The target is the oxygen regulatory protein NreC from Solirubrobacterales.

Target sequence: MFAAAIRPARPIRVAVADDCILIRHALAEILGAADEVELVAVCADADELRAAVAAHAPDVVITDIRMPPTMTDDGIRVADELRRTRPEIGVIVLSAYCEPWYAVALLRHGSDRRAYLLKGRLASVPQLLATITAVASGGSLVDAELTRVLGLGDQVT

Starting minibinder sequence: NAFKKIVEYLEKIVKKIKKKGYPKDIEKIIEKPIRQLKAIAESDDSDDLIQLFQILQPAQDILLKLQ

Structure prediction before any mutation:
Amino acid sequence: MFAAAIRPARPIRVAVADDCILIRHALAEILGAADEVELVAVCADADELRAAVAAHAPDVVITDIRMPPTMTDDGIRVADELRRTRPEIGVIVLSAYCEPWYAVALLRHGSDRRAYLLKGRLASVPQLLATITAVASGGSLVDAELTRVLGLGDQVT
Amino acid sequence: NAFKKIVEYLEKIVKKIKKKGYPKDIEKIIEKPIRQLKAIAESDDSDDLIQLFQILQPAQDILLKLQ
Repeated sequence: MFAAAIRPARPIRVAVADDCILIRHALAEILGAADEVELVAVCADADELRAAVAAHAPDVVITDIRMPPTMTDDGIRVADELRRTRPEIGVIVLSAYCEPWYAVALLRHGSDRRAYLLKGRLASVPQLLATITAVASGGSLVDAELTRVLGLGDQVT
Repeated sequence: NAFKKIVEYLEKIVKKIKKKGYPKDIEKIIEKPIRQLKAIAESDDSDDLIQLFQILQPAQDILLKLQ
């Protein structure tokens, strides 16, 4: 029987992007302390994130939605670009707000290697690390509150 | 632990604010998030990301108003 030794063999390489310096610092401290991941870039905007992807080829990107230059849907635009140019890269959106349209936009071209997490509902560091691992392996995860509001999976309302 | 390092980072920011002579009312606004994070860092629930992000996001908004 072949064990899934690929993941235990090396850390998952992660780039993070958020325009809030405190959130960037917090994510850097959290991920820097975790043996399961290697933090390869910390970015303040979408252009820095694009440059970091080109420079470091991360396995997973964690990004906010609203960042410079537009402050509208920049993280979603990067995710769509990567779906076309670097489909092997997983993208986790980590957003302060439940934004059903952004979740639809993130998943519209396929859910593989995509997750949408809410900062106000992300309970623990182990939960974040499990999401990174799942997305790196081709999985998908949408926060349960967002799934409920959008009717993804089990619709009840 | 990571929360202790986050607290240390915020305390460095407060020192910079005091050195530049910003109004003391602004210092008090920033010190509240620091006290909250210290309490979390000293508890057995130091991995609680919900409270961390709930404290840090508004604190950033306050820091931006200091510029």

Every structure and outcome here reflects a computer model's view of the interface, not a laboratory measurement.

Is Asn1→Ser + Ile50→Ala likely to make the binder stickier? Asn1 has no steady contact, while Ile50, in helix 3, lies against target Arg121 and Ala123 and shares a backbone hydrogen bond with target Leu122. No, predicted binding is about unchanged, and the starting sequence remains the working design. Ala50 touches target Gly120 and Arg121 and keeps that bond, although binder Leu49 loses its backbone bond to target Ala123. Position 50 seems not to need a large side chain.

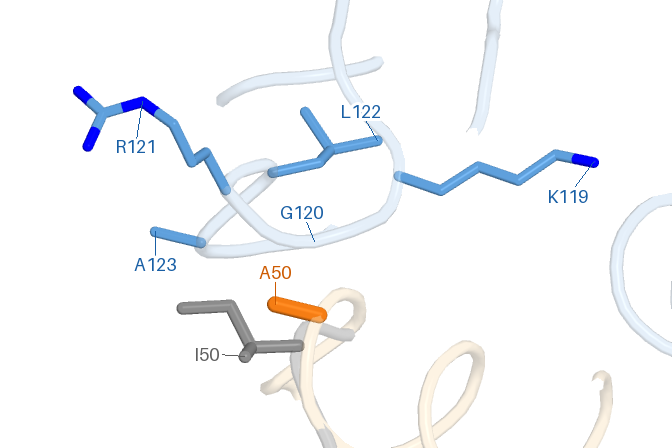
Ile50→Ala beside target Lys119 to Ala123, with the old side chain gray, the new one orange and target residues blue. Only one of the repeated predictions is pictured each time, with dashes for its possible hydrogen bonds; only those that persist from model to model count as bonds in the text.

Would Leu56→Ala + Gln60→Asn outcompete the working design? In helix 3, Leu56 rests on target Leu22 and Ile23, and Gln60 on target Cys20. No, it is predicted to lose. The model cannot place this variant reliably, so lost hydrophobic contact is only a possible explanation.

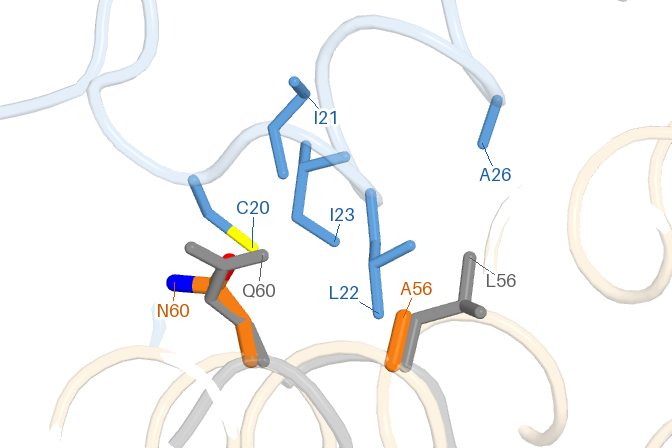
Leu56→Ala + Gln60→Asn near target Cys20, Leu22 and Ile23.

Would Ala2→Pro + Gln60→Asn bind better or worse? Ala2 begins helix 1 against target Glu29 and Ile30, and Gln60 meets target Cys20. Better, the model predicts, and this becomes the working design. Both positions keep their partners, with Pro2 adding target Ala33 and Asn60 adding target Leu22. Proline often suits the start of a helix, but either change could account for the gain.

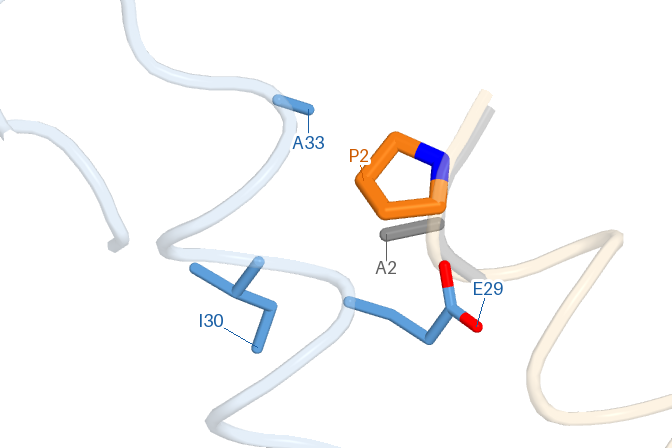
Ala2→Pro beside target Glu29, Ile30 and Ala33.

Would Phe3→Ala + Tyr9→Phe + Leu56→Phe make a stronger or weaker candidate? Phe3 touches target Ile30, Tyr9 target Leu22 and His25, and Leu56 target Leu22 and Ile23. Far weaker, by prediction, with no dependable bound arrangement. Losing a ring, losing a hydroxyl or crowding position 56 could each contribute.

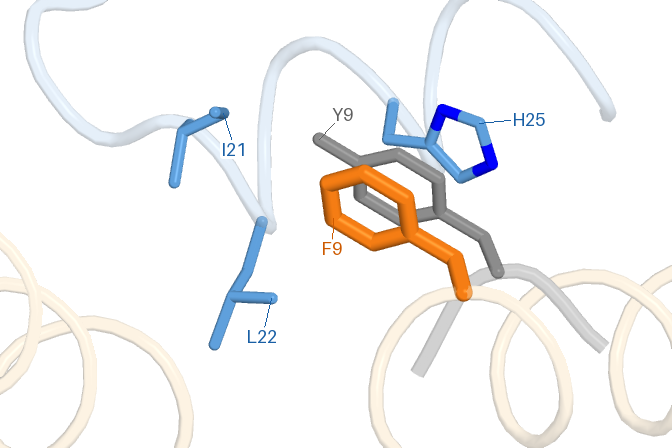
Tyr9→Phe near target Ile21, Leu22 and His25.

Should Asn1→Ser + Ile29→Gln + Gln57→Glu + Leu64→Lys be avoided? Of these binder residues, only Gln57 has a steady contact, a hydrogen bond to target Lys119. No, predicted binding improves, and all four changes carry forward. Glu57 forms a salt bridge with that lysine and touches target Ile23, while Lys64 grazes target Asp19. The charge pairing is a plausible cause, though it is not tested alone.

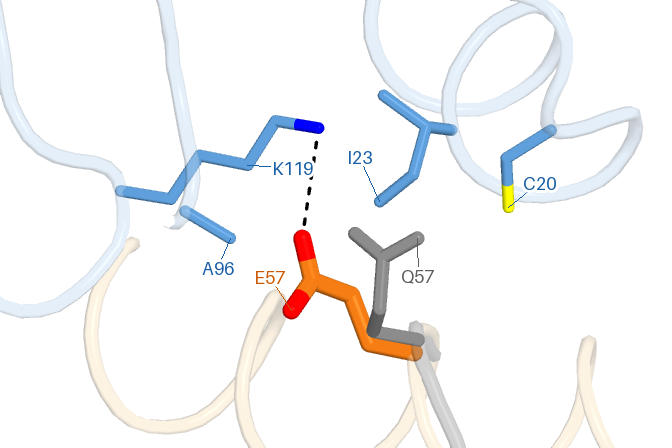
Gln57→Glu among target Cys20, Ile23, Ala96 and Lys119.

Is Lys5→Ile + Asp47→Pro + Ile50→Leu + Phe53→Leu likely to make the binder stickier? Lys5 touches target Glu29, and Asp47 meets target Pro126 and bonds backbone to backbone with target Val125. Ile50 lines target Gly120 to Ala123, while Phe53 sits among target Ile23, Leu94 and Lys119. No, it is predicted to be far less sticky. No trustworthy placement emerges. Proline lacks a backbone NH and leucine is smaller than phenylalanine, so several contacts may suffer together.

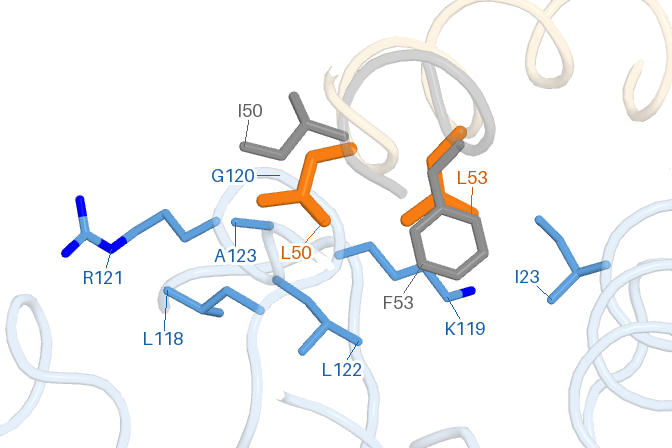
Ile50→Leu + Phe53→Leu laid onto the earlier design's pose, near target Ile23 and Leu118 to Ala123.

Would Phe53→Leu + Leu56→Tyr + Glu57→Pro outcompete the working design? All three existing residues touch target Ile23, with Phe53 also reaching target Leu94 and Glu57 pairing with target Lys119. No, it is predicted to lose heavily. The binder shifts: Leu53 misses target Leu94, Tyr56 meets target Cys20 and Leu22, and Pro57 touches target Ala96. The salt bridge is gone, and proline may also distort helix 3.

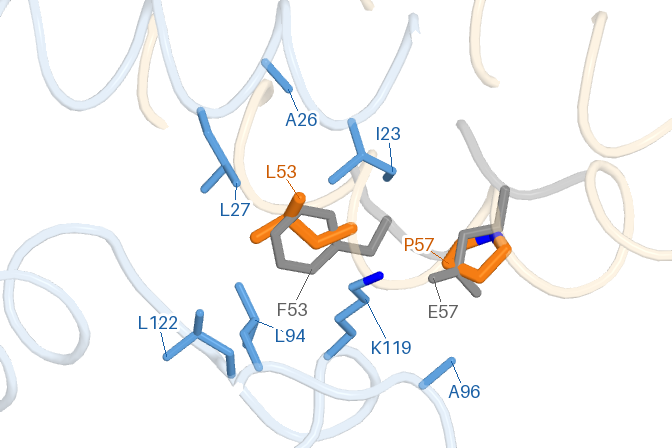
Phe53→Leu + Glu57→Pro near target Ile23, Leu27, Leu94, Ala96 and Lys119.

Would Ile50→Ala + Leu66→Val bind better or worse? Ile50 runs along the target loop from Gly120 to Ala123, and Leu66 has no regular partner. Neither, as predicted binding is about the same, so the working design stands. Ala50 touches target Gly120 and Arg121 and makes a backbone bond with target Leu122, perhaps offsetting the one Leu49 loses to target Ala123.

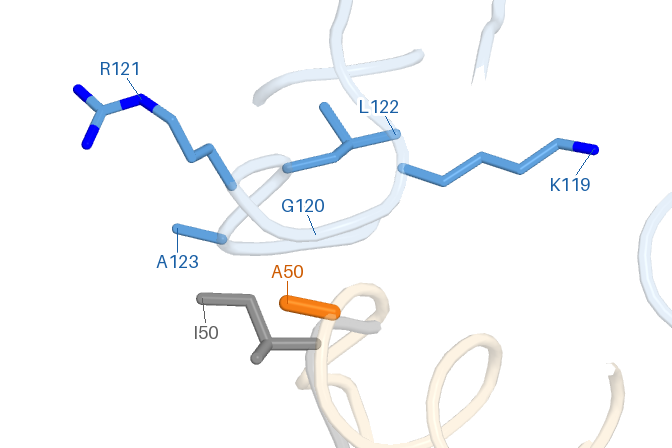
Ile50→Ala alongside target Gly120, Arg121 and Leu122.

Would Lys5→Ala + Ser46→Pro be a stronger or weaker candidate? Lys5 leans on target Glu29, while Ser46 sits in a binder loop without lasting contact. Weaker, the prediction suggests. Ala5 still meets target Glu29, but Ile6 loses it, and Glu57 and Asn60 lose target Ile23 and Leu22, respectively. A stiffer loop might reposition the helices, though the two changes are not separated.

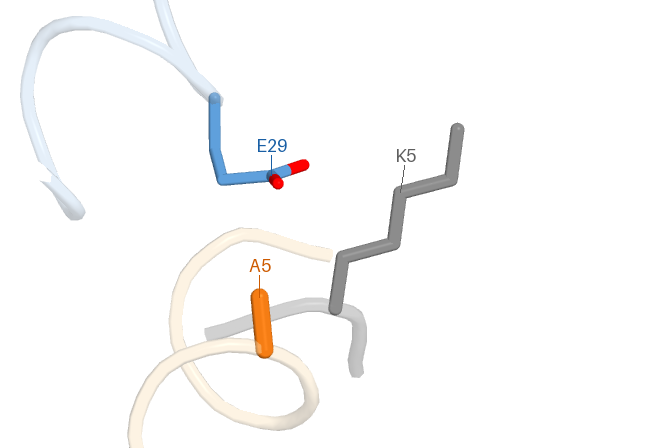
Lys5→Ala beside target Glu29.

Should Ala59→Met + Asn60→Phe be avoided? Ala59 only brushes target Leu22, while Asn60 touches target Cys20 and Leu22 and hydrogen-bonds to the backbone of target Ile21. Yes, predicted binding drops sharply. Met59 reaches target Leu22 and Phe60 covers target Cys20 to Leu22, but the hydrogen bond disappears. This spot may suit compact side chains better than extra hydrophobic bulk.

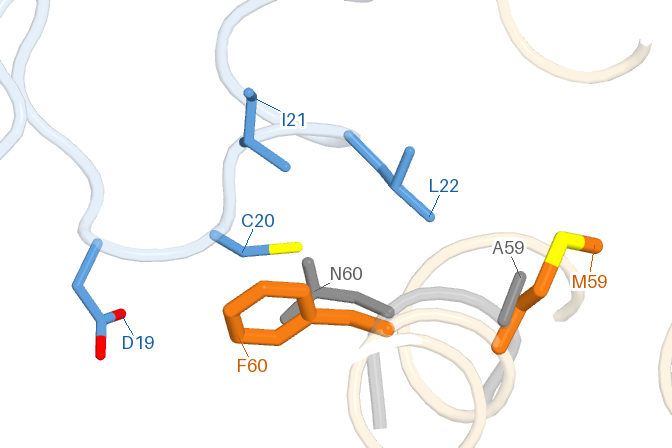
Ala59→Met + Asn60→Phe near target Asp19 to Leu22.

Is Asp47→Ser + Leu56→Ala likely to make the binder stickier? Asp47 has a backbone bond with target Val125 and touches target Pro126, while Leu56 covers target Leu22 and Ile23. No, it is expected to be far less sticky. Ala56 keeps both partners, but Ser47 merely skims target Ala123, and Leu49 loses its backbone bond to that residue. A looser hold on this stretch of the target may explain the drop.

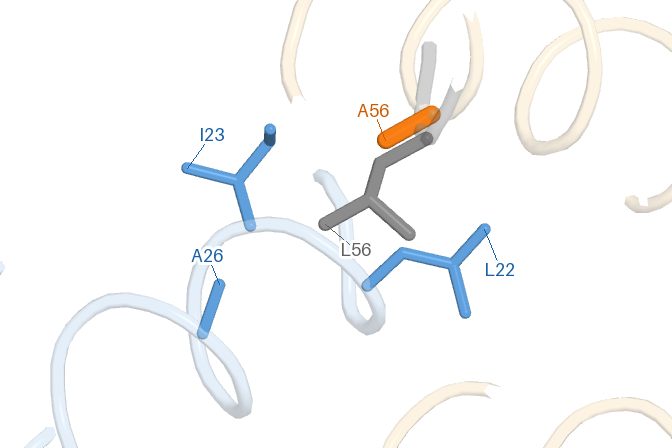
Leu56→Ala facing target Leu22, Ile23 and Ala26.

Would Asp48→Asn + Leu52→Gly outcompete the working design? Both positions make only light contact, Asp48 with target Ala123 and Leu52 with target Ala26 and Ile30. No, the model expects it to lose. Asn48 keeps its light touch, Gly52 has no steady partner, and helix 1 trades several contacts. Glycine's flexibility may weaken helix 3.

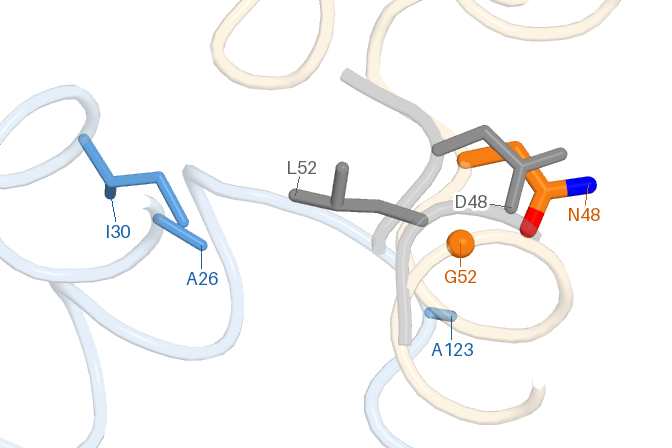
Asp48→Asn + Leu52→Gly near target Ala26, Ile30 and Ala123.

Would Lys5→Ala + Leu56→Ala bind better or worse? Lys5 lies against target Glu29, and Leu56 against target Leu22 and Ile23. Better, by prediction, and both changes enter the working design. Ala5 keeps its contact, while Ala56 only grazes target Cys20, Leu22 and Ile23. Ser1 gains a backbone hydrogen bond to target Glu29, Pro2 reaches target Ala26, and Ile6 gains target Leu22, so smaller side chains may let helix 1 settle differently. Each change has also appeared in a losing variant, which suggests that its companions matter.

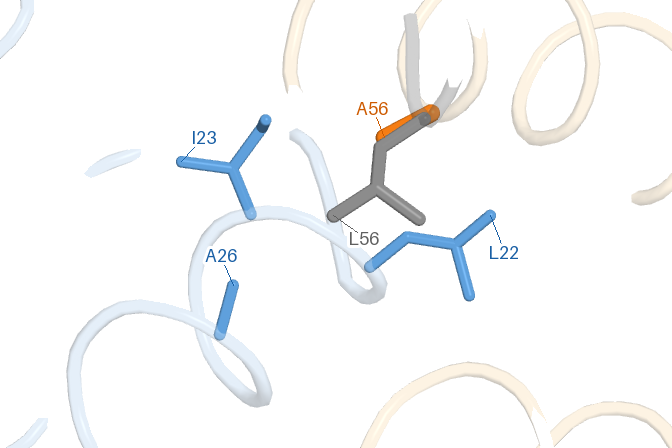
Leu56→Ala beside target Leu22, Ile23 and Ala26.

Would Ile6→Val + Lys24→Pro + Ile50→Ala be a stronger or weaker candidate? Ile6 touches target Leu22 and Ala26, Ile50 meets target Gly120, Arg121 and Ala123, and Lys24 in helix 2 has no steady contact. Stronger, the model suggests, and all three are kept. Val6 retains both partners, Ala50 bonds to the backbone of target Leu122, and Phe53 and Ala56 settle against target Leu94 and Leu22, respectively. The fit may be closer, but earlier variants with Ala50 are neutral, so it cannot be credited alone.

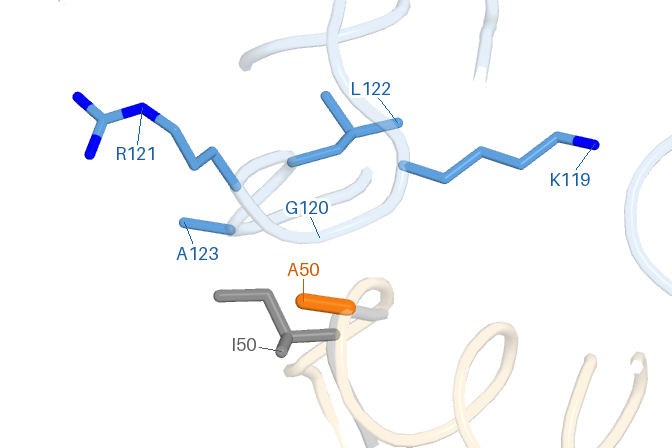
Ile50→Ala next to target Lys119 to Ala123.

Should Ala5→Phe + Glu57→Tyr be avoided? Ala5 touches target Glu29. Glu57 meets target Ile23 and pairs with target Lys119, though it lies near the like charge of target Asp64. Yes, computed binding falls steeply. Phe5 adds target His25, and Tyr57 adds target Ala96 and hydrogen-bonds to the lysine. These gains apparently cannot make up for losing the salt bridge and the contacts of Ser1 and Pro2 with target Glu29.

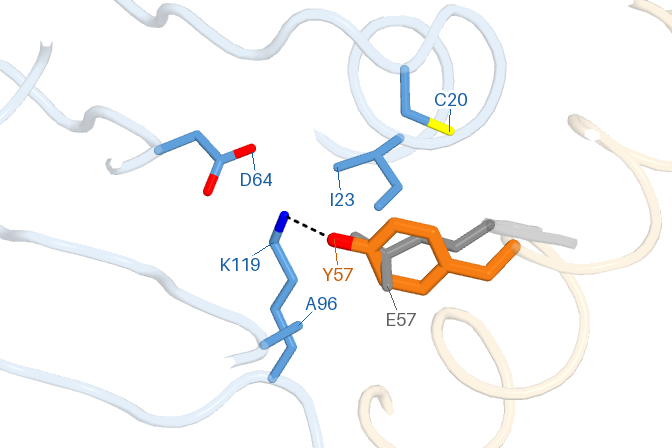
Glu57→Tyr among target Ile23, Asp64, Ala96 and Lys119.

Is Ile26→Gln + Lys32→Gly + Asp47→Ser + Gln67→Asn likely to make the binder stickier? Asp47 now just brushes target Ala123 to Val125, and the other three binder residues lack steady contacts. No, it is predicted to be less sticky. The contacts stay the same and do not explain why. The changes at binder positions 26 and 32 might destabilize helix 2.

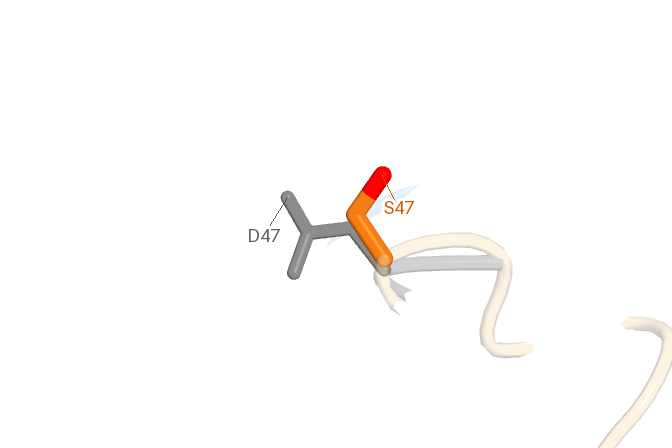
Asp47→Ser, with no target residue close enough to be drawn.

Would Leu49→Met + Phe53→Tyr outcompete the working design? Leu49 nestles among target Ile30, Leu122, Ser124 and Val125, and Phe53 among target Ile23, Leu94 and Lys119. No, it is predicted to lose. Met49 keeps the same partners, but Tyr53 no longer reaches target Leu94, and Pro2 loses target Glu29. A hydroxyl may fit poorly in the largely hydrophobic site around position 53.

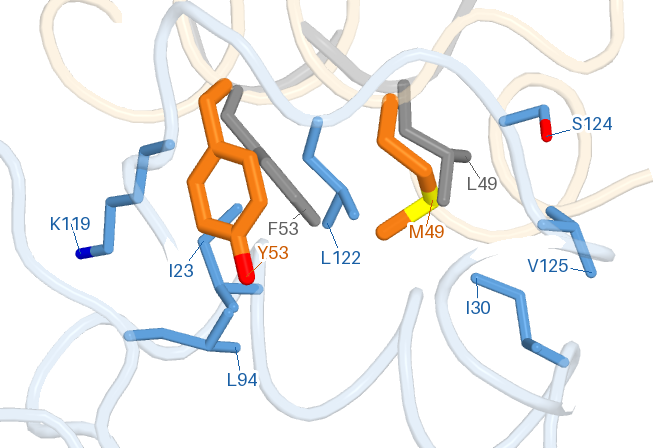
Leu49→Met + Phe53→Tyr near target Ile23, Ile30, Leu94, Lys119 and Leu122.

Would Lys12→Arg + Gln67→Asn bind better or worse? Neither Lys12 in helix 1 nor the terminal Gln67 touches the target consistently. Predicted binding is about the same, and the changes are not kept. Arg12 preserves the charge and only just reaches target His25, probably too lightly to matter.

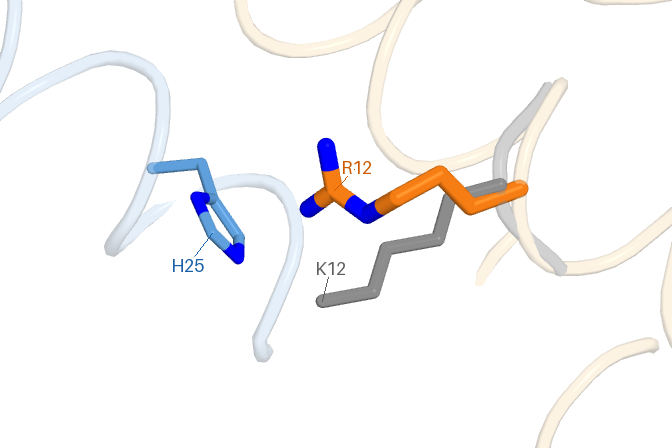
Lys12→Arg near target His25.

Would Pro2→Gly + Ala5→Val + Leu10→Val + Asn60→Ser be a stronger or weaker candidate? Pro2 covers target Ala26, Glu29 and Ile30, while Ala5, Leu10 and Asn60 meet target Glu29, Leu22 and Cys20, respectively. Far weaker, according to the model. Gly2 keeps only a faint contact with target Glu29, Ser1 loses its bond there, and Val6 leaves target Leu22. New hydrogen bonds, including one from Ser60 to the backbone of target Leu22, seem not to compensate. Glycine and valine may also make helix 1 less stable.

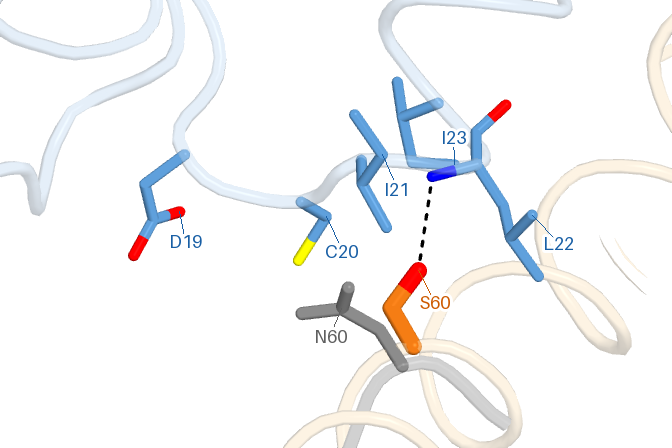
Asn60→Ser beside target Asp19 to Ile23.

The best design overall is the one completed by Ile6→Val + Lys24→Pro + Ile50→Ala. It also carries Ser1, Pro2, Ala5, Gln29, Ala56, Glu57, Asn60 and Lys64. It is predicted to bind far better than the start, with a confidently modelled interface.

Final sequence: SPFKAVVEYLEKIVKKIKKKGYPPDIEKQIEKPIRQLKAIAESDDSDDLAQLFQIAEPANDILKKLQ

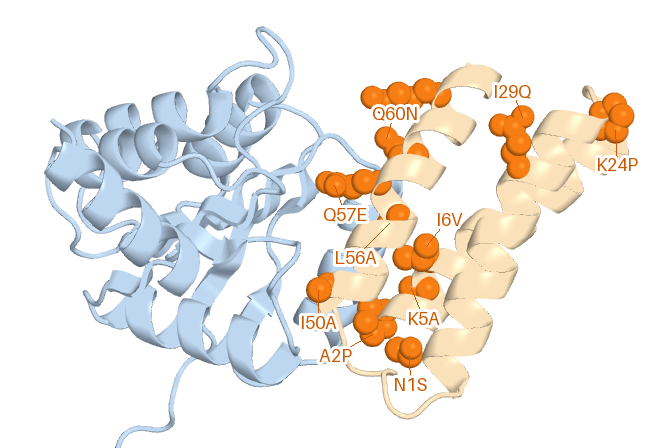
The final complex, with the target pale blue, the binder pale orange and side chains that differ from the start as orange spheres.

The predictions favor a binder that lays helices 1 and 3 against the target helix spanning Ile21 to Ile30. Binder Val6, Tyr9, Leu10, Ala56 and Leu63 surround target Leu22 with hydrophobic surface, while Pro2 covers target Ala26, Glu29 and Ile30. On helix 3, they favor leucine at 49 against target Leu122 and Val125, phenylalanine at 53 reaching target Leu94, glutamate at 57 pairing with target Lys119, and a compact, polar asparagine at 60 beside target Cys20. Alanine suffices at 50, where the backbone supplies the hydrogen bond, and alanines at 5 and 56 are favored when introduced together.

The predictions disfavor variants that add aromatic bulk at binder positions 5, 56, 57 or 60, replace Phe53 or Asp47, or put glycine or proline within helix 3. Because these changes all come in combinations, each is a caution rather than a rule for a single residue.